Interviewer: The target is a DUF7666 domain-containing protein from Lightbulbvirus, possibly just one domain of it: MKVGYKSTSIEGKCLKNTYEVGKEYIVDKKEVIREISTLGASPVEDKSLRVHSEEVIHYCDNFSDCQNWAKPKYHTRFFEIQVLGRFKNELTKSGTTHIKILKELSESDIKSLKEKALENAVDTILGLKKLRKLQKAFPNLIVGGSISLFLQGVKLGRLTARDRDPSDFDLISPYWINLEDVGAELLDSKNSGNSFNETYTYEGIKLDLAISNTSKFSIVEHNGHKYKVNSIFEILGHKISYATQKNGHKHRKDIMEIIGIKTENK

The starting binder is a nanobody of 118 residues: EVQLVESGGGVVQPGGSLRLSCAASGFTFSDFSMAWYRQAAGIERELIASIRKTGRTNYVDSVKGRFTISRDNSENTMYLQMNSLRAEDTGLYYCARYDSSKGDKEYWGQGTLVTVSS

This is the structural model for those sequences.
């Protein structure tokens, strides 16, 4: 089912038409929009459509674009819609020949959509699609560090204040793996103590791979995707262990943030 | 059928040297990266050295400068030259073939025992 978003005035109007929940609308030639019943309609992409024309009903693929197009004086109601006709997607606005109005968005719906949009933008900045590709190719691969904390509910802003690079992946594998198999470039080995570590670059992200067969993991879901992550308790144990070393003040900060987030998550 | 057979273990005094061999069969040896693991009594196996099919090598810090991993693709054999041996190097040494789909743990040899006795 193809879903989009549309705004109207307080009276339910956009341009020359009035939209109501549960109704369907089709564009007739030359901007005539008619209410119809839906039967057998299926969305089909048509790149020949002119989105900035009267041949389509305008909508947005995501809510943030819909809100940006809305003028506060004239577009105060928001709707979730179903795309049923020929459609063309452009960067911030799209058009279709046939829609159904599914529901009006409440204030709580809008708040949830804004939060989801922010999470999706953060996911993109953190490279979570690239992480999913790595974990698909290497099913035993565990993500640690700041990405693991983020996926487990630790707010990113508190962690980034410690000069961490959120684009780095701290990875753990129980056995040696060669990330060059997925096109990563091996940079060096840099070890501390008895650890076996390798550093790669992968699609603009630094990967720090550690080989450890004692690391514990959890499976967490974030925005409809599952991730294998190093547990908060294991991360906390490492931070406590390092807190007494000469650079320990940053680990003490991490411990305080983890403790705050852990009590919130319960 | 993939087979890996380790040899060359024995008893040696501290500061001594040994050369381990891993004879491989049942696969195209030159297409695969290989590794050495060791297992001391009562602990889990640990990765100590790796060699890529390109010949590039990596080591844990505790063996760097003392151990040298190498391969001879014409003989289907991987080697571990161990110099300046210490008591903590005592253990069972395994060769392994890297397998990206399974993390290479399913292709292990039987192990060869190294004892460094003072």
């Amino acid at each position: 089912m193809k879903v989009g978003y549309k705004s109207t005035s307080i009276e339910g109007k956009c341009l020359k038409n009035t939209y109501e929940v549960g109704k369907e609308y089709i564009v007739d030639k030359k901007e005539v929009i008619r209410e119809i019943s839906t039967l057998g309609a299926s969305p089909v992409e048509d790149k020949s459509l002119r989105v900035h024309s009267e041949e389509v009903i305008h909508y947005c693929d995501n809510f943030s674009d819909c809100q940006n197009w809305a003028k506060p004086k004239y577009h105060t109601r928001f709707f979730e819609i179903q795309v049923l006709g020929r459609f063309k997607n452009e960067l911030t606005k799209s058009g279709t020949t046939h829609i159904k109005i599914l529901k009006e968005l409440s204030e709580s719906d809008i708040k949830s959509l804004k939060e989801k949009a922010l999470e999706n933008a953060v996911d993109t900045i953190l490279g979570l699609k690239k992480l999913r590709k790595l974990q698909k190719a290497f099913p035993n691969l565990i993500v640690g560090g700041s990405i693991s904390l983020f996926l487990q509910g630790v707010k990113l802003g508190r962690l980034t204040a410690r000069d961490r690079d959120p684009s780095d992946f701290d990875l753990i594998s129980p056995y040696w793996i060669n990330l060059e198999d997925v096109g990563a470039e091996l940079l060096d080995s840099k070890n501390s103590g008895n650890s076996f570590n390798e550093t790669y670059t992968y699609e603009g992200i630094k990967l720090d791979l550690a080989i450890s067969n004692t690391s514990k993991f959890s499976i967490v879901e974030h925005n409809g995707h599952k991730y294998k992550v190093n547990s908060i308790f294991e991360i906390l144990g490492h931070k406590i262990s390092y807190a007494t070393q000469k650079n320990g003040h940053k680990h003490r900060k991490d411990i305080m943030e983890i403790i705050g987030i852990k009590t919130e998550n319960k | 059928e993939v087979q890996l057979v380790e040899s060359g273990g024995g008893v040696v005094q501290p500061g001594g040297s040994l050369r381990l061999s891993c004879a491989a069969s049942g696969f195209t040896f030159s297409d695969f990266s290989m590794a050495w693991y060791r297992q001391a009594a009562g602990i889990e196996r640990e990765l100590i050295a790796s060699i890529r099919k390109t010949g590039r090598t990596n080591y844990v810090d505790s063996v760097k400068g003392r151990f040298t991993i190498s391969r001879d693709n014409s003989e289907n054999t991987m080697y571990l030259q161990m110099n300046s041996l210490r008591a903590e190097d005592t253990g069972l040494y395994y060769c392994a073939r890297y397998d990206s789909s399974k993390g290479d743990k399913e292709y292990w040899g039987q192990g060869t025992l190294v004892t460094v006795s003072s």

How does it sit on the target?

Designer: The structures and binding effects described here are computed predictions, not experimental results. The nanobody gathers S33, L47, S50, R52 and Y98 around the target's W176, while L47, S50, N58 and V60 meet the target's F196. Beside this aromatic patch, the binder's R52 forms salt bridges with target E180 and E198, and its Y98 hydrogen-bonds to target D181. Throughout, residues numbered above 118 are the target's, and the others are the binder's.

Interviewer: What does Y59T+K105D do?

Designer: Predicted affinity increases, and this mutant becomes the current lead. In CDR2, Y59 only grazes target N191 and F196, whereas T59 hydrogen-bonds to N191 through its backbone. Its neighbours N58, V60 and D61 also gain contacts with that target loop. In CDR3, D105 gives up the lysine's packing against Y175. A smaller residue at 59 may let the loop settle closer, but neither substitution is isolated.

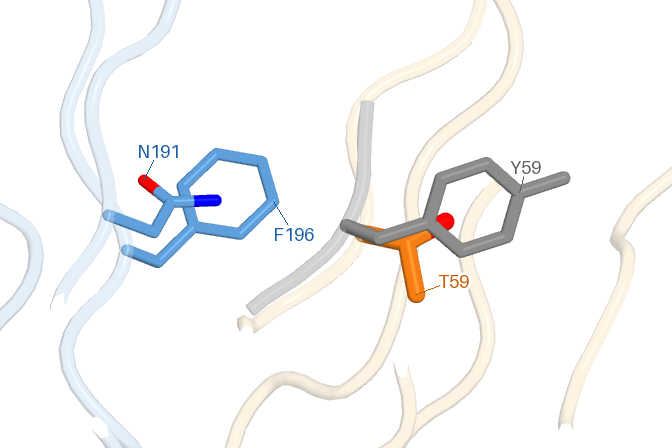
Y59T beside target N191 and F196, with the old side chain gray, the new one orange and target residues blue. Only one of the repeated predictions is pictured each time, with dashes for its possible hydrogen bonds; some don't hold up in repeat predictions, and the text doesn't count them.

Interviewer: And S50W+N58Q, both in CDR2?

Designer: The pair is predicted to weaken binding greatly, and no reliable pose emerges. S50 lies against target W176 and F196, where tryptophan probably lacks room. N58 hydrogen-bonds to N191, E198 and the backbone of N197, an arrangement a longer amide might disturb.

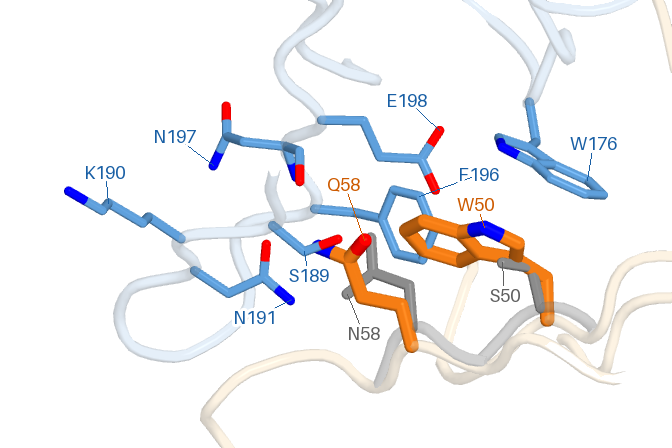
S50W+N58Q overlaid on the current lead's pose, near target W176, N191, F196 and E198.

Interviewer: What about R52Q?

Designer: Predicted affinity drops sharply, leaving the binding position uncertain. This CDR2 arginine rests on target W176 and L186, hydrogen-bonds to N178 and Y200, and pairs with E180 and E198. Glutamine is shorter and neutral, so losing those salt bridges is a likely contributor.

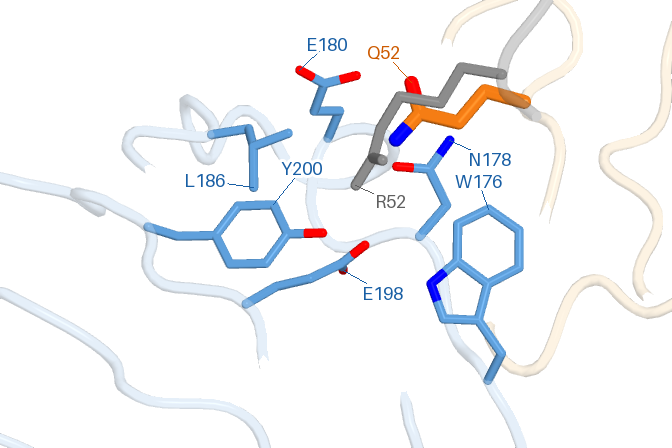
R52Q among target W176, E180, E198 and Y200.

Interviewer: How does S50R+I51Q fare?

Designer: Modelled binding is far weaker, with no dependable pose. Arginine puts a long, charged side chain where serine fits against two target rings, suggesting crowding. I51 has little contact with W176, but a polar replacement could unsettle CDR2 itself.

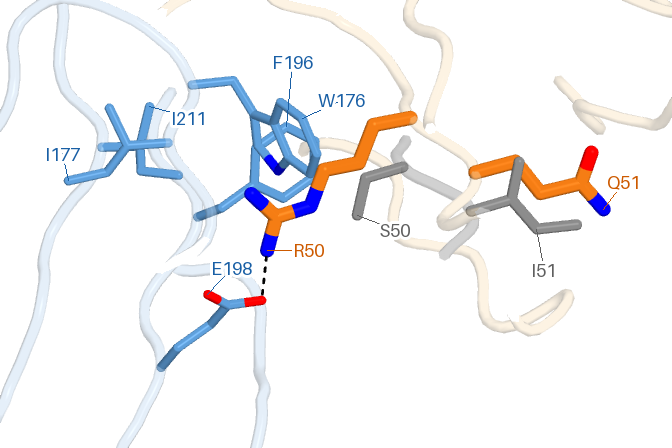
S50R+I51Q near target W176, F196 and E198.

Interviewer: What happens with R52P+S100T?

Designer: Predicted affinity decreases steeply, and the mutant cannot be placed reliably. Proline cannot supply the arginine's salt bridges, and it constrains the backbone. The substitution at S100, a CDR3 residue touching target D181, may contribute too.

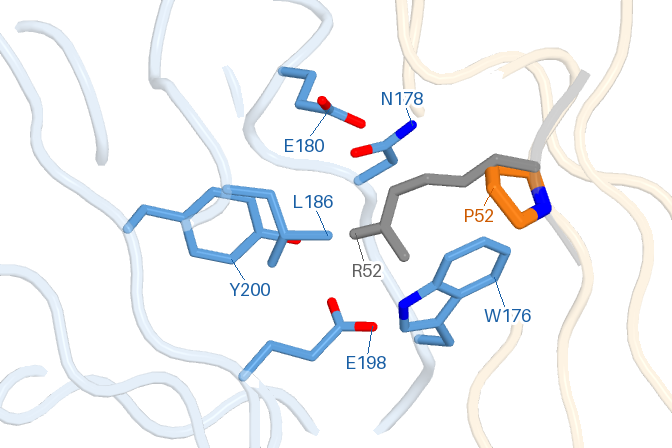
R52P overlaid on the current lead's pose, with target W176, E180 and E198.

Interviewer: And T59Y+S100V?

Designer: This is predicted to weaken binding severely, without a trustworthy pose. Restoring tyrosine may cost the backbone bond to target N191, while valine removes a hydroxyl beside D181. Yet the starting design accommodates Y59, so the contacts do not explain so large a loss.

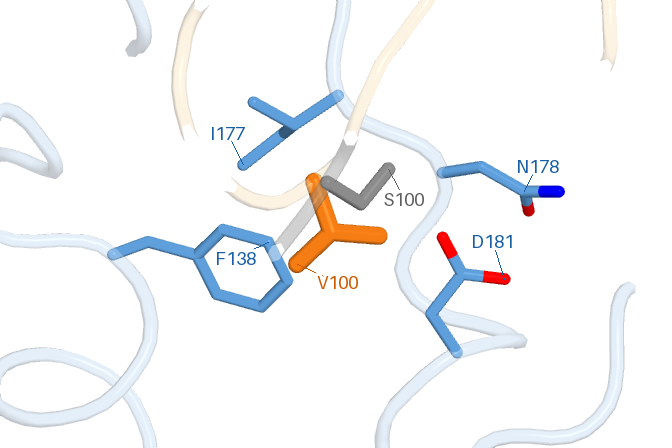
S100V overlaid on the current lead's pose, near target F138 and D181.

Interviewer: What does S50F do alone?

Designer: It causes a large decrease in predicted affinity, and the pose becomes uncertain. Here position 50 is isolated. Although phenylalanine often pairs well with aromatic residues, the space beside target W176 and F196 appears too small for another ring.

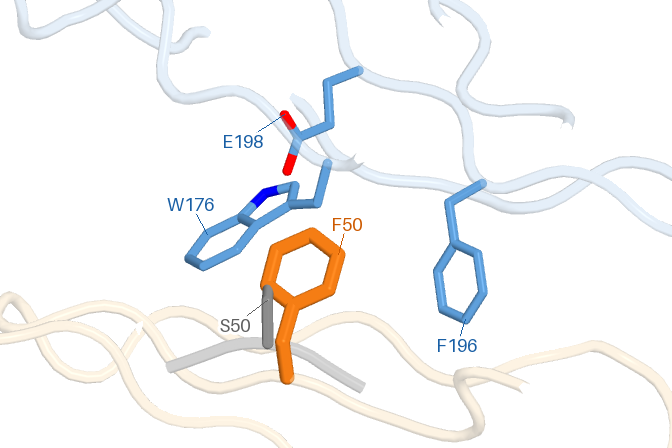
S50F beside target W176, F196 and E198.

Interviewer: How about S33I+N58D?

Designer: Binding is predicted to be much weaker, and no convincing complex results. Isoleucine adds bulk in CDR1, where S33 touches target W176. Aspartate replaces the hydrogen-bond donor of N58 with a negative charge beside E198. Crowding, repulsion or both could be responsible.

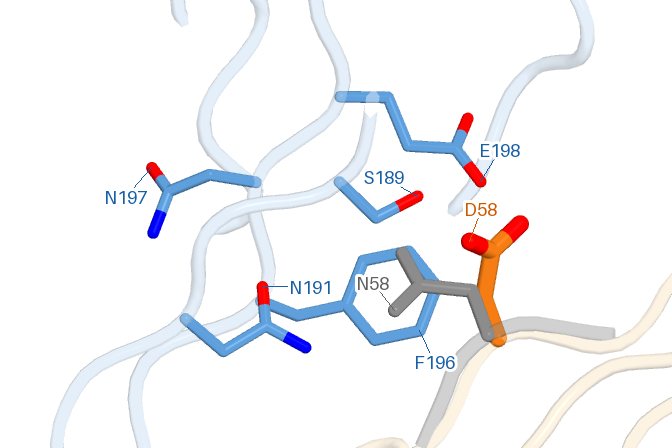
N58D overlaid on the current lead's pose, near target N191, N197 and E198.

Interviewer: What follows from R52I?

Designer: Predicted affinity decreases. Isoleucine keeps contact with target W176 but loses the arginine's salt bridges and hydrogen bonds, and N58 loses its packing against S189. The binder's R56 picks up a salt bridge with E180, which may cushion the loss. Hydrophobic contact alone seems a poor replacement for arginine here.

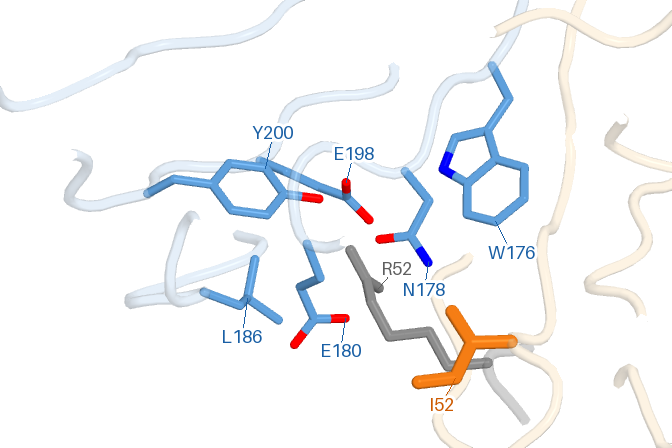
R52I among target W176, E180, E198 and Y200.

Interviewer: And R56Y+D104G?

Designer: The pair is predicted to strengthen binding, giving a new current lead. In CDR2, Y56 keeps the arginine's contact with target L186 and adds packing and a hydrogen bond with S189. In CDR3, position 104 goes from brushing Y175 to brushing I177. The added contacts or glycine's flexibility could help, but their effects are not separated.

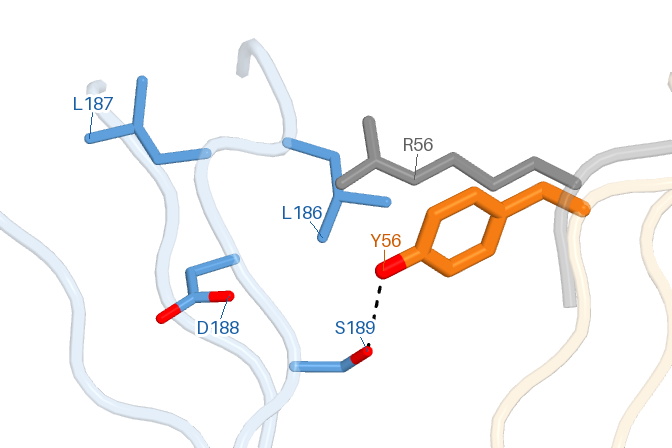
R56Y beside target L186 and S189.

Interviewer: What does S100I do?

Designer: Predicted affinity rises, and the substitution is carried forward. Serine's hydrogen bond to target D181 goes, but isoleucine still touches that residue and reaches A137 and F138. Covering this nonpolar patch plausibly outweighs the lost bond. Contacts around target Y175 shift too: G104 gains a backbone hydrogen bond to it and Y98 packs against it, while W108 loses its contact.

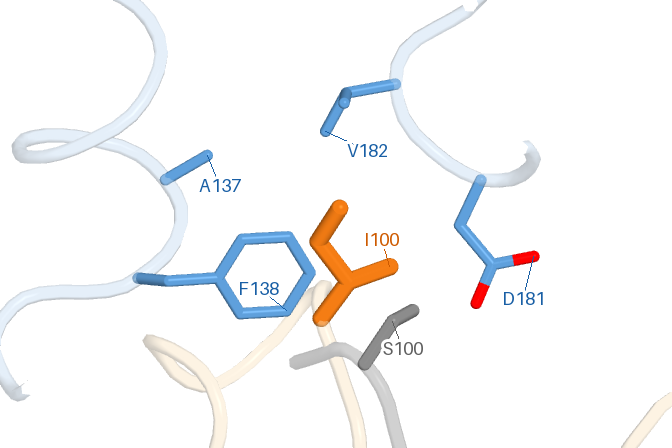
S100I near target A137, F138 and D181.

Interviewer: And I100W at the same position?

Designer: Computed affinity falls a long way, with no reliable pose. Isoleucine fits against target A137, F138 and D181, and the broad, rigid indole of tryptophan probably exceeds that space.

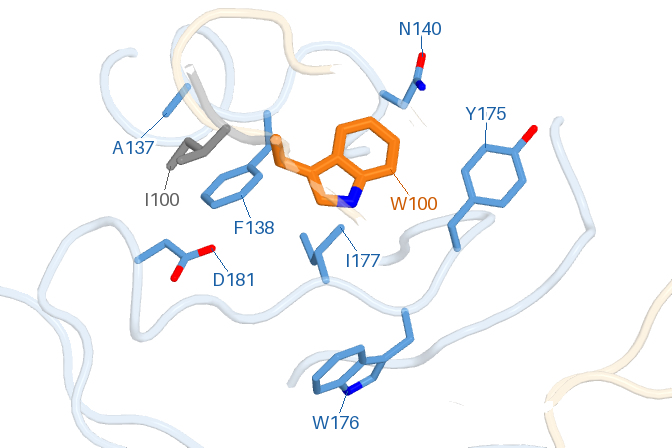
I100W near target A137, F138, I177 and D181.

Interviewer: How does Y98H+D105A compare?

Designer: It is predicted to weaken binding drastically, leaving the pose unresolved. In CDR3, Y98 lies against target F138 and the stretch from Y175 to N178, hydrogen-bonding to D181 and the N178 backbone. The smaller histidine may not span those partners. D105 only skims Y175, so position 98 is the likelier cause, though it is not isolated.

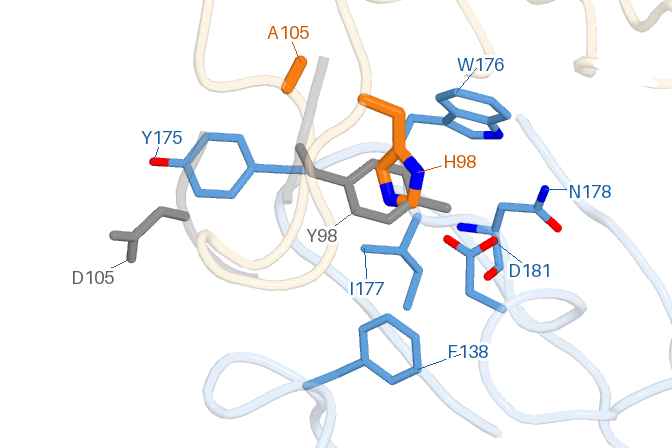
Y98H+D105A with target F138, Y175, N178 and D181.

Interviewer: What about S50V+N58R?

Designer: Predicted affinity decreases greatly. V50 still touches target W176 and F196, while R58 forms a salt bridge with E198 and hydrogen-bonds to N191 and the backbones of K190 and N197. Those contacts do not explain the loss. Elsewhere, however, D61 trades its backbone bond with G193 for a bond to N191, V60 leaves N194, and R52 loses packing against N178. The larger side chains may be displacing their surroundings.

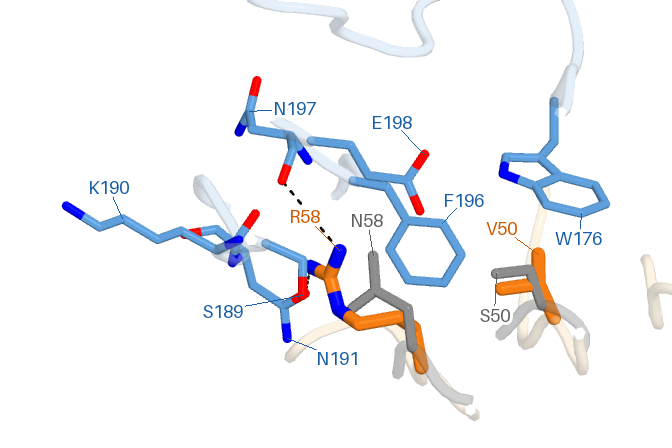
S50V+N58R among target W176, K190, F196 and E198.

Interviewer: And Y56R+D105K?

Designer: Predicted affinity increases, making this mutant the current lead. Both substitutions restore starting residues. Position 56 rests on target L186 either way, and position 105 stays in marginal contact with Y175, so the contacts offer no explanation. The result cautions against crediting Y56 or D105 for the earlier paired gains.

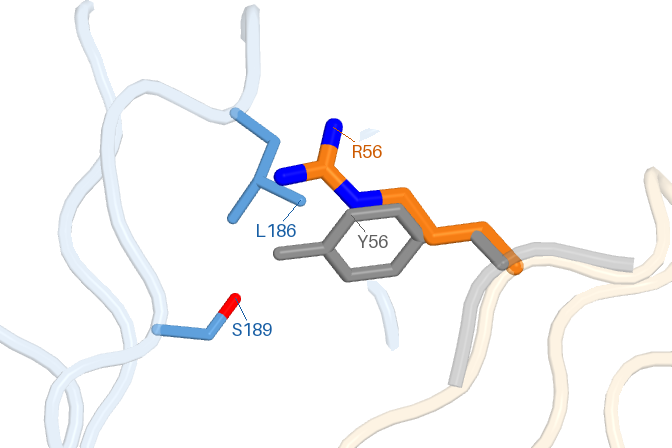
Y56R beside target L186 and S189.

Interviewer: Which design ranks highest overall?

Designer: That one, which differs from the start by Y59T+S100I+D104G: EVQLVESGGGVVQPGGSLRLSCAASGFTFSDFSMAWYRQAAGIERELIASIRKTGRTNTVDSVKGRFTISRDNSENTMYLQMNSLRAEDTGLYYCARYDISKGGKEYWGQGTLVTVSS

Its predicted affinity is far higher than the starting design's, and its interface is modelled with confidence.

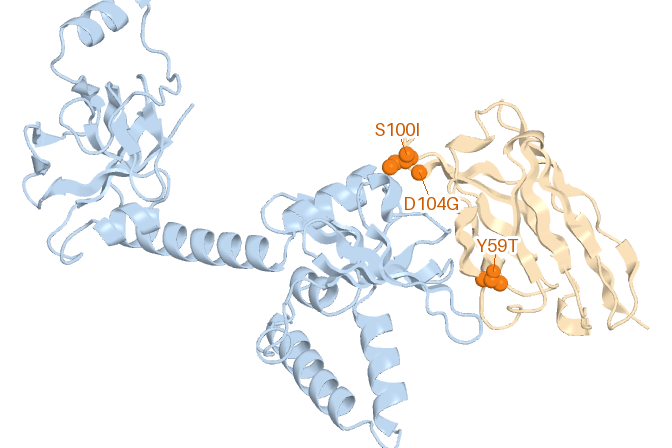
The whole final complex, with the target pale blue, the binder pale orange and the Y59T+S100I+D104G positions as orange spheres.

Interviewer: What does this target want from a binder?

Designer: The predictions favor a close fit around target W176 and F196, with a small serine at binder position 50 and support from S33, L47 and V60. They favor arginine at 52 to pair with target E180 and E198, asparagine at 58 to bond with N191 and E198, and tyrosine at 98 to combine broad packing with a bond to D181. At 100, isoleucine suits the patch around target F138. Threonine at 59 and glycine at 104 make backbone hydrogen bonds, although the case for them, as for N58 and Y98, rests on paired substitutions.

The predictions argue against bulk at 50, tryptophan at 100 and removing the positive charge at 52. They also suggest caution in replacing N58 or Y98, even when a substitute appears to offer more contacts.